Tuning an antibody against a plant S-protein homolog

The target is an S-protein homolog from the rosids, a group of flowering plants, and the sequence used here may be just one domain of it.

Target sequence: MTTRSLWFLTMFLLVLSRCEGWMFPKTQTVNVTNVLGLDLTVHCKSKDDDLGVKLLHHNGYFTFRFKPNFVDNTLFYCSFAWKNNFHWFDIYSVQRDDDKCDDNYCSWIVQPLGPCMWNKDKKIFNDCFPWNKA

The binder is an antibody Fv, starting from: VH: QVQLQQPGTDLVKPGASVKLSCKASGYTFTDYTIHWVKQRPGQGLEWIGNIFPHNSLSNQNEKFKNKATLTVDKSSSTAYMHLSSLTSEDSAVYYCAIEQGDTDYWGQGTTLTVSS VL: DIVMTQSQKFMSTSVGDRVSVTCKASQNIDEAVAWYQQKPGQSPKALIYSADNRASGVPDRFTGSGSGTDFTLTISDVQSEDLTEYFCEQLYTLHATFGGGTKLEIK

Predicted structure:
Amino acid sequence: MTTRSLWFLTMFLLVLSRCEGWMFPKTQTVNVTNVLGLDLTVHCKSKDDDLGVKLLHHNGYFTFRFKPNFVDNTLFYCSFAWKNNFHWFDIYSVQRDDDKCDDNYCSWIVQPLGPCMWNKDKKIFNDCFPWNKA
Amino acid sequence: QVQLQQPGTDLVKPGASVKLSCKASGYTFTDYTIHWVKQRPGQGLEWIGNIFPHNSLSNQNEKFKNKATLTVDKSSSTAYMHLSSLTSEDSAVYYCAIEQGDTDYWGQGTTLTVSS
Amino acid sequence: DIVMTQSQKFMSTSVGDRVSVTCKASQNIDEAVAWYQQKPGQSPKALIYSADNRASGVPDRFTGSGSGTDFTLTISDVQSEDLTEYFCEQLYTLHATFGGGTKLEIK
């Protein structure tokens, strides 16, 4: 192997290692906790996955994990139902959430006016969103 | 069979700190949020905060932001509340509680006395 | 913060009577109200959640009603063991708040 060939291989490997984080995104975890004071039915889906129906008692939670796809802009959308209420919300969106989750852990609480995400900088659930419009 | 065990009493001096415990049994510890409630004689119930044992995130009443720190130890199924810079205003009964389905479970409360 | 007001600190009643304990929220909280009973020297116990749902093991004589800002706990056929203290709690926000309490007394 020539000195020039080794130098090109070394430079190629260095370029690949710098791109690894961009091309191979880290697993995200989404946690959803019911703080409504009553039973909540949640059903989340993405383009490729149906996570099934979850019944969450008050303070109950569920989690799911995935690797985001930045080309297709990974989206998980969910229905939320309790008593006479029915709402939709995009619980994970690459565009909105890529840099907001705390160490790839996106924590949400479900309140009557909408869900709130854990704010990693302020250490409180104050990133609140209205339900999607019908 | 769900139980939340709290020490019955604790006596501390002003300016000190105390760590109150709440040991859970009879259920899966990480499945339910633990609430902490303060009750002074004649003043009713006051929510201090809660902690989600599954991810150790906590939320607190602003009034207690610099007074109370909530933690959990999953290995011992125990929740803790650390109270700092104690004054006579902190003398109270402190409860831990969970809600499971359509029922609740409360500890028997720890009576904290702050006295010189 | 959402303030929960129980305007009556004390209420007099007799065994066998019907009594209503009221609670008013400072804003609309839908049905996100719980009611608790506390006997002297004991921890609180949930009676009603979601404004009108009876907790497990709670006698039928306890009923809850209301929506929005005005909530009521009604005790029909009052028993001697019911002559104790009752609190409302809002669960509409993460920062839960309690009412000041209402003590039911004889007479």
């Amino acid at each position: 192997m020539t000195t020039r060939s080794l130098w090109f291989l070394t430079m190629f490997l260095l370029v690949l290692s710098r791109c690894e984080g961009w091309m191979f995104p880290k697993t995200q975890t989404v946690n959803v906790t019911n703080v409504l004071g009553l039973d909540l039915t949640v059903h989340c889906k993405s383009k490729d996955d149906d996570l099934g129906v979850k019944l969450l008692h008050h303070n109950g939670y569920f989690t799911f994990r995935f690797k985001p796809n930045f080309v297709d802009n990974t989206l998980f959308y969910c229905s939320f139902a309790w008593k006479n209420n029915f709402h939709w919300f995009d619980i994970y969106s690459v565009q909105r959430d890529d840099d907001k989750c705390d160490d790839n852990y996106c924590s949400w609480i479900v309140q009557p006016l909408g869900p709130c995400m854990w704010n990693k900088d302020k250490k409180i659930f104050n990133d609140c969103f209205p339900w999607n419009k019908a | 069979q769900v139980q939340l065990q709290q020490p019955g009493t604790d006596l501390v001096k002003p300016g000190a700190s105390v760590k109150l415990s709440c040991k859970a049994s009879g259920y899966t510890f990480t499945d339910y949020t633990i609430h902490w409630v303060k009750q002074r004689p004649g003043q009713g119930l006051e929510w201090i905060g809660n902690i989600f044992p599954h991810n150790s995130l906590s939320n607190q009443n602003e009034k207690f932001k610099n007074k109370a720190t909530l933690t959990v130890d999953k290995s011992s199924s125990t929740a803790y509340m650390h109270l700092s810079s104690l004054t006579s205003e902190d003398s109270a009964v402190y409860y831990c509680a969970i809600e499971q389905g359509d029922t609740d479970y409360w500890g028997q409360g720890t009576t904290l006395t702050v006295s010189s | 913060d959402i303030v929960m007001t129980q305007s009556q600190k004390f209420m007099s009643t007799s065994v066998g009577d019907r009594v209503s304990v009221t609670c008013k929220a400072s804003q609309n909280i839908d049905e996100a109200v719980a009611w608790y009973q506390q006997k002297p020297g004991q921890s609180p116990k949930a009676l009603i959640y979601s404004a009108d749902n009876r907790a497990s093991g709670v006698p039928d004589r306890f009923t809850g009603s209301g929506s929005g800002t005005d909530f009521t706990l009604t005790i029909s056929d009052v028993q001697s063991e019911d002559l104790t203290e009752y609190f409302c709690e809002q669960l509409y926000t993460l920062h839960a708040t309690f009412g000041g309490g209402t003590k039911l007394e004889i007479k």

The site spans strands and loops. The target's strands present N31, T33, N59, Y61, Y105 and I109, while its loops add V35, G37, L38, H58, K83, P112, W118 and F125, among others.

Binder residues carry H: for the heavy chain or L: for the light chain, and residues without a prefix belong to the target. Numbering runs sequentially along each chain, with no antibody scheme applied. Every structure and outcome here is computed, not measured. Each candidate is built from and compared with the parent, the best design so far.

1. What happens with H:D31->L and L:N53->D together? In CDR-H1, H:D31 only grazes N59, G60 and Y61, and in CDR-L2, L:N53 has no consistent target contact. Result: The calculation strongly disfavors the pair, and the parent stays. No reliable bound structure emerges, and the sparse original contacts do not explain so large a loss.

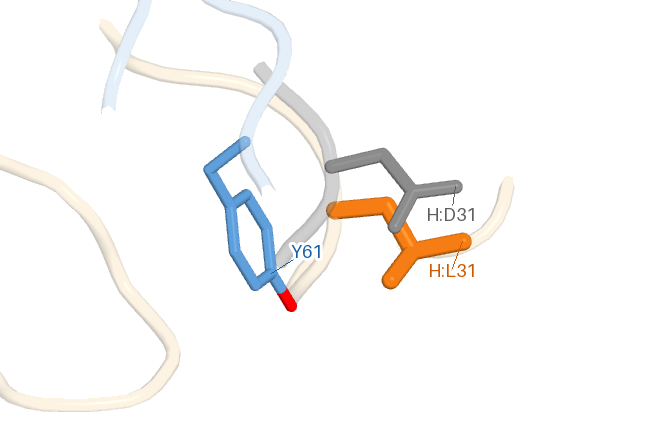
H:D31->L, overlaid on the parent's pose near Y61, with the old side chain gray, the new one orange and the target blue. Each close-up shows one of several predicted models, with close polar atoms joined by dashes; some don't hold up in repeat predictions, and the text doesn't count them.

2. How does CDR-H2 respond to H:N55->F and H:L57->M? H:N55 rests against Y105, and H:L57 against the rings of W118 and F125. Result: The modelled interaction gets much weaker, so neither substitution is kept. The binder's placement becomes uncertain. A bulky ring at H:55 or a more flexible chain at H:57 could upset the fit against these aromatics, but their effects cannot be separated.

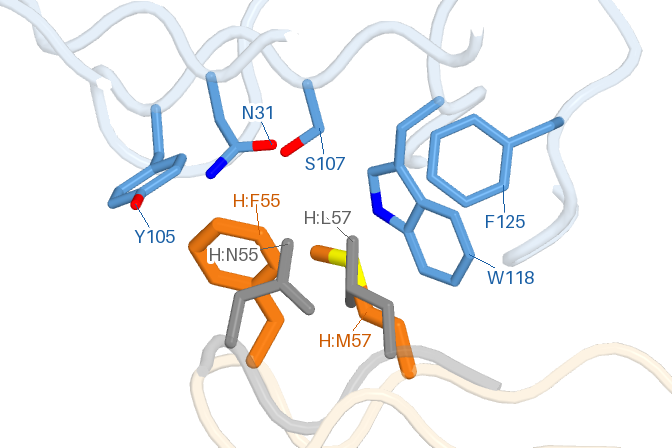
H:N55->F and H:L57->M with target N31, Y105, S107, W118 and F125.

3. What about H:L57->F paired with L:L94->P? H:L57 touches W118 and F125, while L:L94 in CDR-L3 lies against V35 and I109. Result: This candidate is heavily disfavored by the calculation and is dropped. It yields no dependable model of the complex. Phenylalanine may crowd the target's rings, proline may reshape CDR-L3, or both.

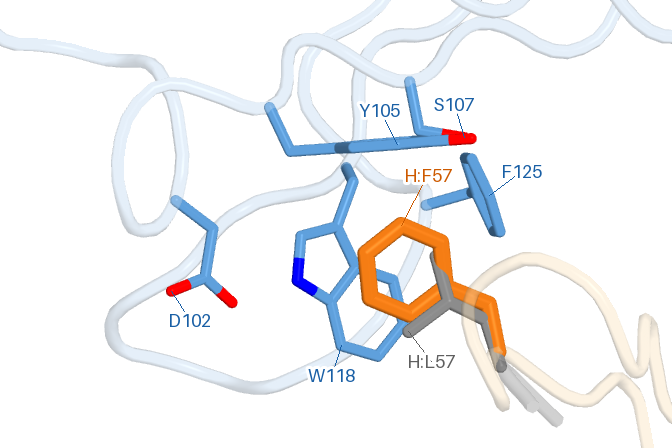
H:L57->F among target D102, Y105, S107, W118 and F125.

4. What do L:S50->H and L:N53->I do in CDR-L2? L:S50 touches L38 and has a backbone hydrogen bond with K83, whereas L:N53 has no regular partner on the target. Result: The modelled interaction is far weaker, and the parent stands. The complex cannot be placed with confidence. Histidine may be too large for the serine's space, though the isoleucine could also contribute.

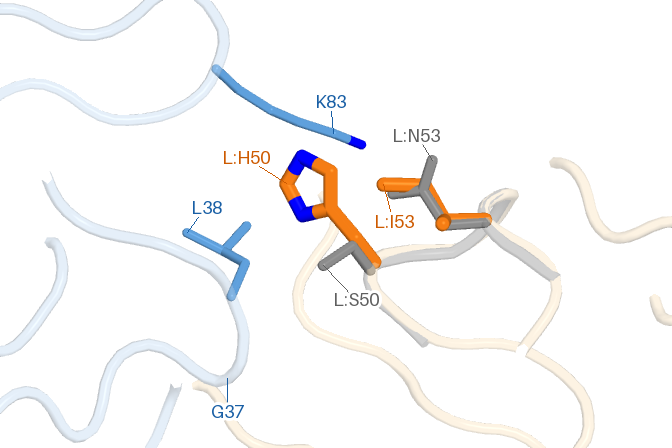
L:S50->H and L:N53->I, overlaid on the parent's pose beside target G37, L38 and K83.

5. How does L:L91->S fare alone? This CDR-L3 leucine sits against G37. Result: The calculation disfavors it by a wide margin, so leucine stays. No clear binding mode is predicted. Glycine leaves the target's backbone accessible, and leucine probably covers that surface in a way that small, polar serine cannot.

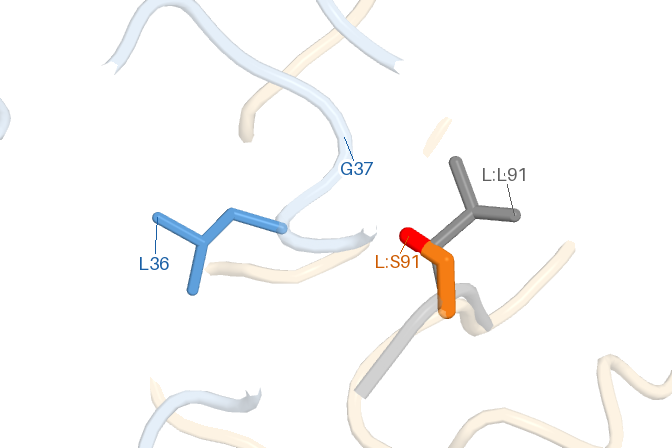
L:L91->S, overlaid on the parent's pose next to target L36 and G37.

6. What comes of H:T33->S with L:L94->I? H:T33 in CDR-H1 leans on target N59, and L:L94 on V35 and I109. Result: The modelled interaction gets stronger, and both substitutions enter the parent. H:S33 still touches N59 and now hydrogen bonds to it, while L:I94 keeps both hydrophobic partners. Elsewhere, H:N55 gains a hydrogen bond to Y105. These conservative changes may let the surfaces settle together better, but neither can be credited alone.

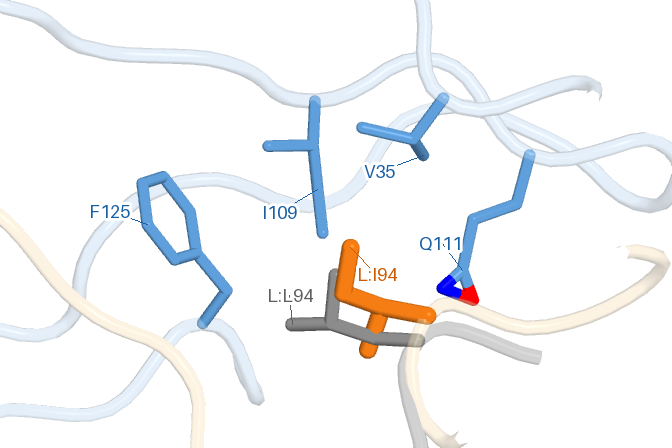
L:L94->I with target V35, I109, Q111 and F125.

7. What is the effect of H:H54->Y? This CDR-H2 histidine hydrogen bonds to N31 and lies against Y61. Result: Tyrosine is strongly disfavored by the calculation and is not kept. There is no trustworthy structure to inspect, but the larger ring probably cannot put a polar atom where histidine meets N31.

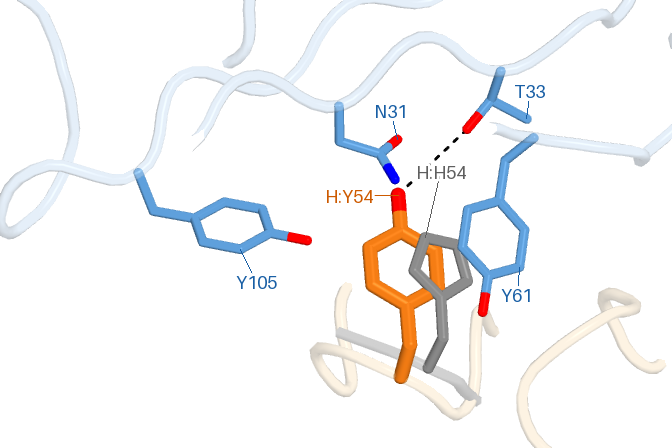
H:H54->Y with target N31, T33, Y61 and Y105.

8. And what about a smaller residue there, H:H54->S? The contacts in question are again the bond to N31 and the packing against Y61. Result: The modelled interaction weakens sharply, so histidine remains. The binding geometry is again unresolved. Serine is likely too short to serve either partner, and together with tyrosine it suggests that this position needs both histidine's size and its polar ring.

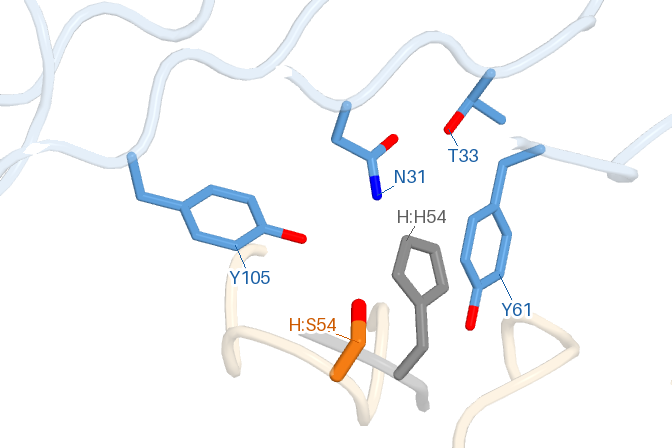
H:H54->S beside target N31, T33, Y61 and Y105.

9. How does the isomer swap H:L57->I play out? The leucine nestles against W118 and F125. Result: The calculation heavily disfavors it, leaving the parent in place. No convincing complex is predicted. Size and hydrophobicity hardly change, so shape is the likely issue: isoleucine branches closer to the backbone. The earlier methionine and phenylalanine candidates fit this reading, although each carries a second substitution.

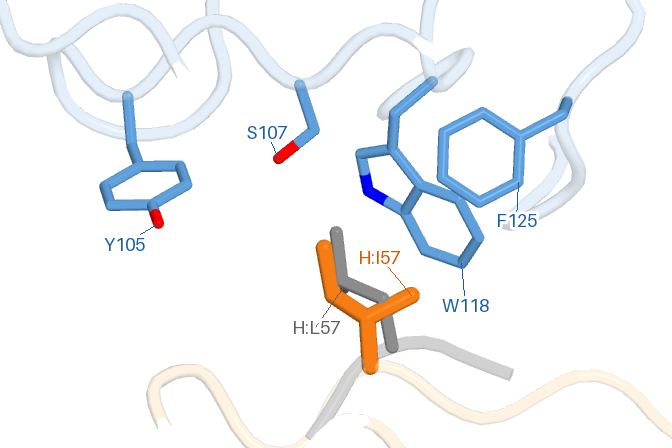
H:L57->I with target Y105, S107, W118 and F125.

10. What follows from H:L57->P and L:S50->D? H:L57 contacts W118 and F125, and L:S50 contacts L38 and, through a backbone hydrogen bond, K83. Result: A much weaker modelled interaction rules out the pair. New contacts cannot be read reliably. Proline would probably give up leucine's packing, and aspartate would put a charge beside hydrophobic L38, so either could be responsible.

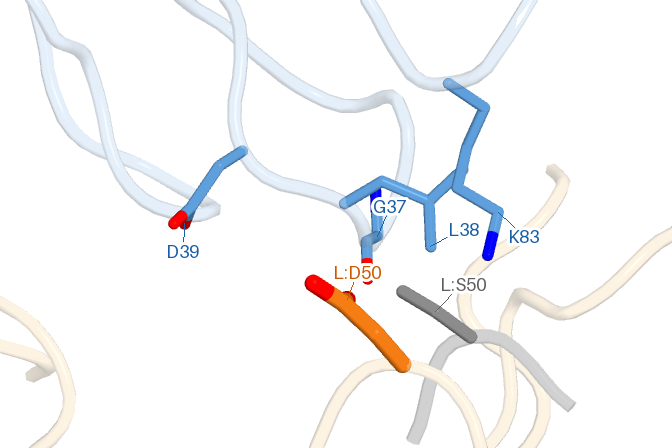
L:S50->D near target G37, L38, D39 and K83.

11. Where do H:D31->T and H:F52->Q lead? H:D31 brushes N59 and Y61, while H:F52 in CDR-H2 covers target T33, V35, I109 and F125. Result: The modelled interaction is about unchanged, and the parent is retained. H:T31 stays just as peripheral. H:Q52 touches and hydrogen bonds to T33 but gives up the ring's other contacts, and H:S33 loses its hydrogen bond to N59. The new polar contact may roughly offset these losses.

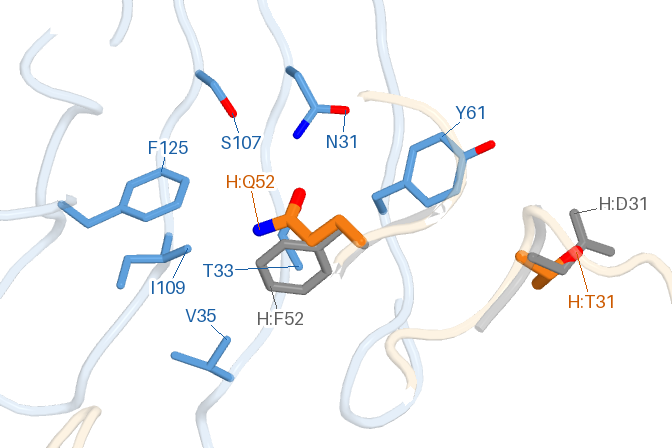
H:F52->Q and H:D31->T with target N31, T33, V35, Y61, I109 and F125.

12. What if H:H54->Y comes with H:T30->Y? H:T30 in CDR-H1 has a backbone hydrogen bond with Y61, and H:H54 engages both N31 and Y61. Result: The combination is strongly disfavored by the calculation and is set aside. It gives no reliable bound arrangement. Tyrosine at H:54 could account for the loss alone, as in candidate 7, so little can be concluded about H:30.

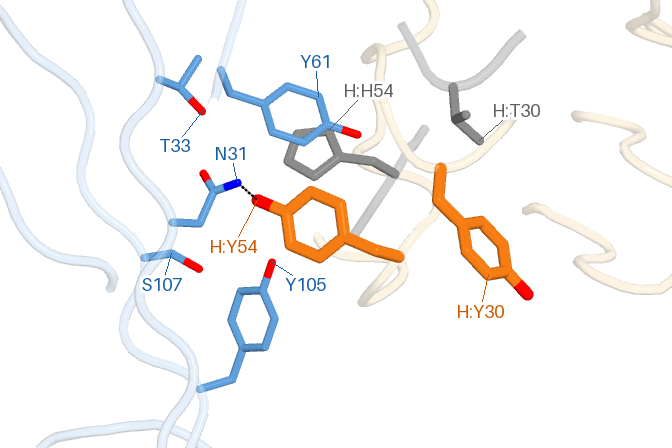
H:H54->Y and H:T30->Y with target N31, T33, Y61, Y105 and S107.

13. What does one extra methylene do in H:N55->Q? The parent's asparagine touches Y105 and hydrogen bonds to it. Result: The calculation favors glutamine, and this candidate becomes the parent. H:Q55 hydrogen bonds to N31 and S107 instead, while lying against N31 and Y105. The longer side chain probably brings its amide within reach of these strand residues. The light chain's contacts also shift: L:I94 gains a backbone hydrogen bond with Q111, while K83 loses its backbone hydrogen bond with L:S50 and its salt bridge with L:D52.

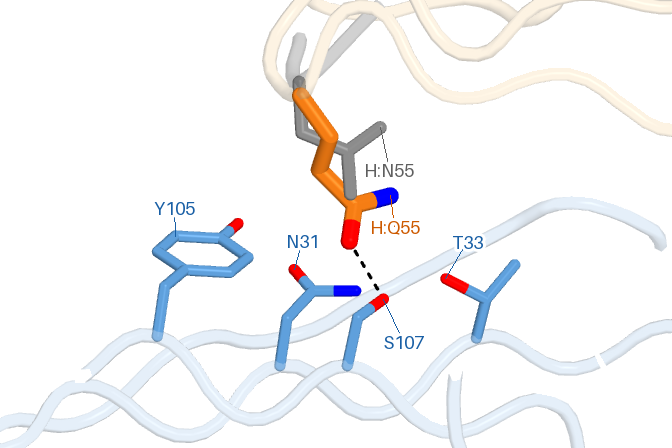
H:N55->Q with target N31, T33, Y105 and S107.

14. How does H:Q55->I compare? The glutamine hydrogen bonds to N31 and S107 and packs against N31 and Y105. Result: The modelled interaction gets weaker, so glutamine stays. Isoleucine retains only the contact with Y105. Its side chain cannot form hydrogen bonds, which suggests that the amide matters here beyond simply filling space.

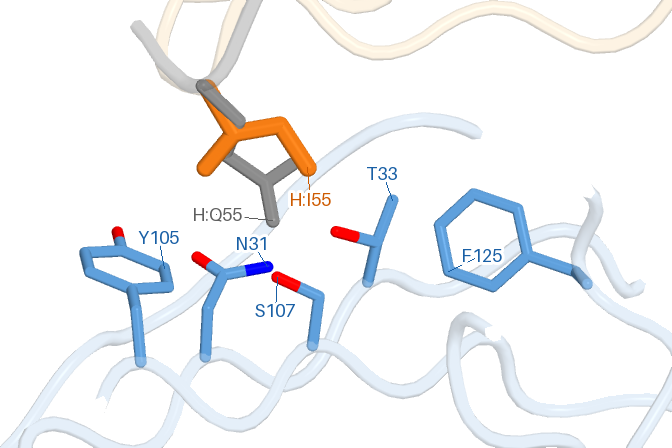
H:Q55->I with target N31, T33, Y105, S107 and F125.

15. What does L:D30->E do in CDR-L1? The aspartate makes only glancing contact with L38, W82 and N85. Result: The modelled interaction gets much stronger, and the substitution is kept. L:E30 rests against L38 and hydrogen bonds to W82 and N85, while L:T93 gains contact with P112. The charge is the same, so reach is the likely explanation: the longer chain can lie along L38 and bring its carboxylate to hydrogen-bond donors on the target.

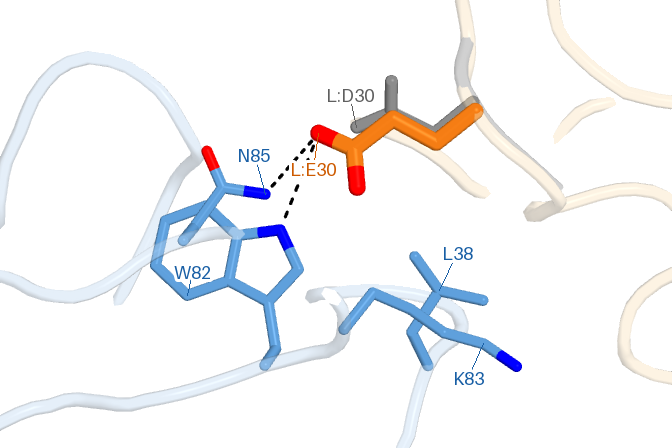
L:D30->E with target L38, W82, K83 and N85.

The best design overall is candidate 15, which carries H:T33->S, H:N55->Q, L:D30->E and L:L94->I. The calculation strongly favors it over the start, and its interface is predicted with confidence.

Final sequence: VH: QVQLQQPGTDLVKPGASVKLSCKASGYTFTDYSIHWVKQRPGQGLEWIGNIFPHQSLSNQNEKFKNKATLTVDKSSSTAYMHLSSLTSEDSAVYYCAIEQGDTDYWGQGTTLTVSS VL: DIVMTQSQKFMSTSVGDRVSVTCKASQNIEEAVAWYQQKPGQSPKALIYSADNRASGVPDRFTGSGSGTDFTLTISDVQSEDLTEYFCEQLYTIHATFGGGTKLEIK

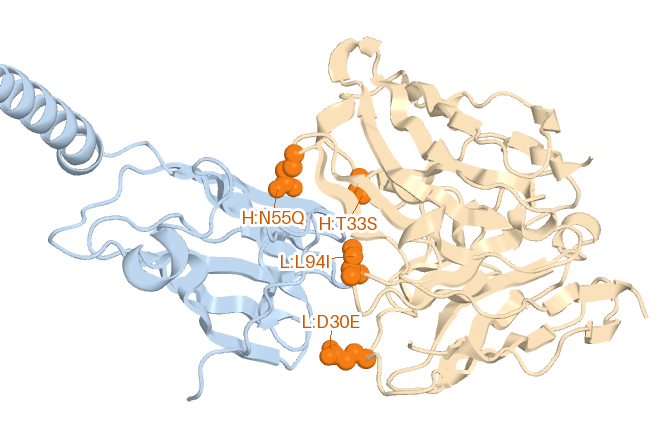
The whole final complex, with the target pale blue, the binder pale orange and the side chains that differ from the start as orange spheres.

So what does this target want from a binder? The predictions favor polar side chains long enough to reach their partners: glutamine at H:55 for N31 and S107, and glutamate at L:30 for W82 and N85. They also favor keeping histidine at H:54 against N31 and Y61, leucine at H:57 against W118 and F125, and leucine at L:91, which in the final model touches H58 and shares a backbone-to-backbone hydrogen bond with G37.

Serine at H:33, beside N59, and isoleucine at L:94, against V35, I109 and Q111, are favored as a pair, although the serine's hydrogen bond is absent from the final model. H:F52 covers T33, I109 and F125, but glutamine there is tolerated alongside H:D31->T. The hydrogen bonds from H:H35 to N59 and H:E99 to H58, and the packing of L:Y92 against P112, appear in both the starting and final models but go untested.

The predictions argue against tyrosine or serine at H:54, even an isomer of leucine at H:57, serine at L:91, and trading the amide at H:55 for a hydrophobic group. Histidine or aspartate at L:50 and proline at L:94 also warrant caution, though they appear only in paired substitutions.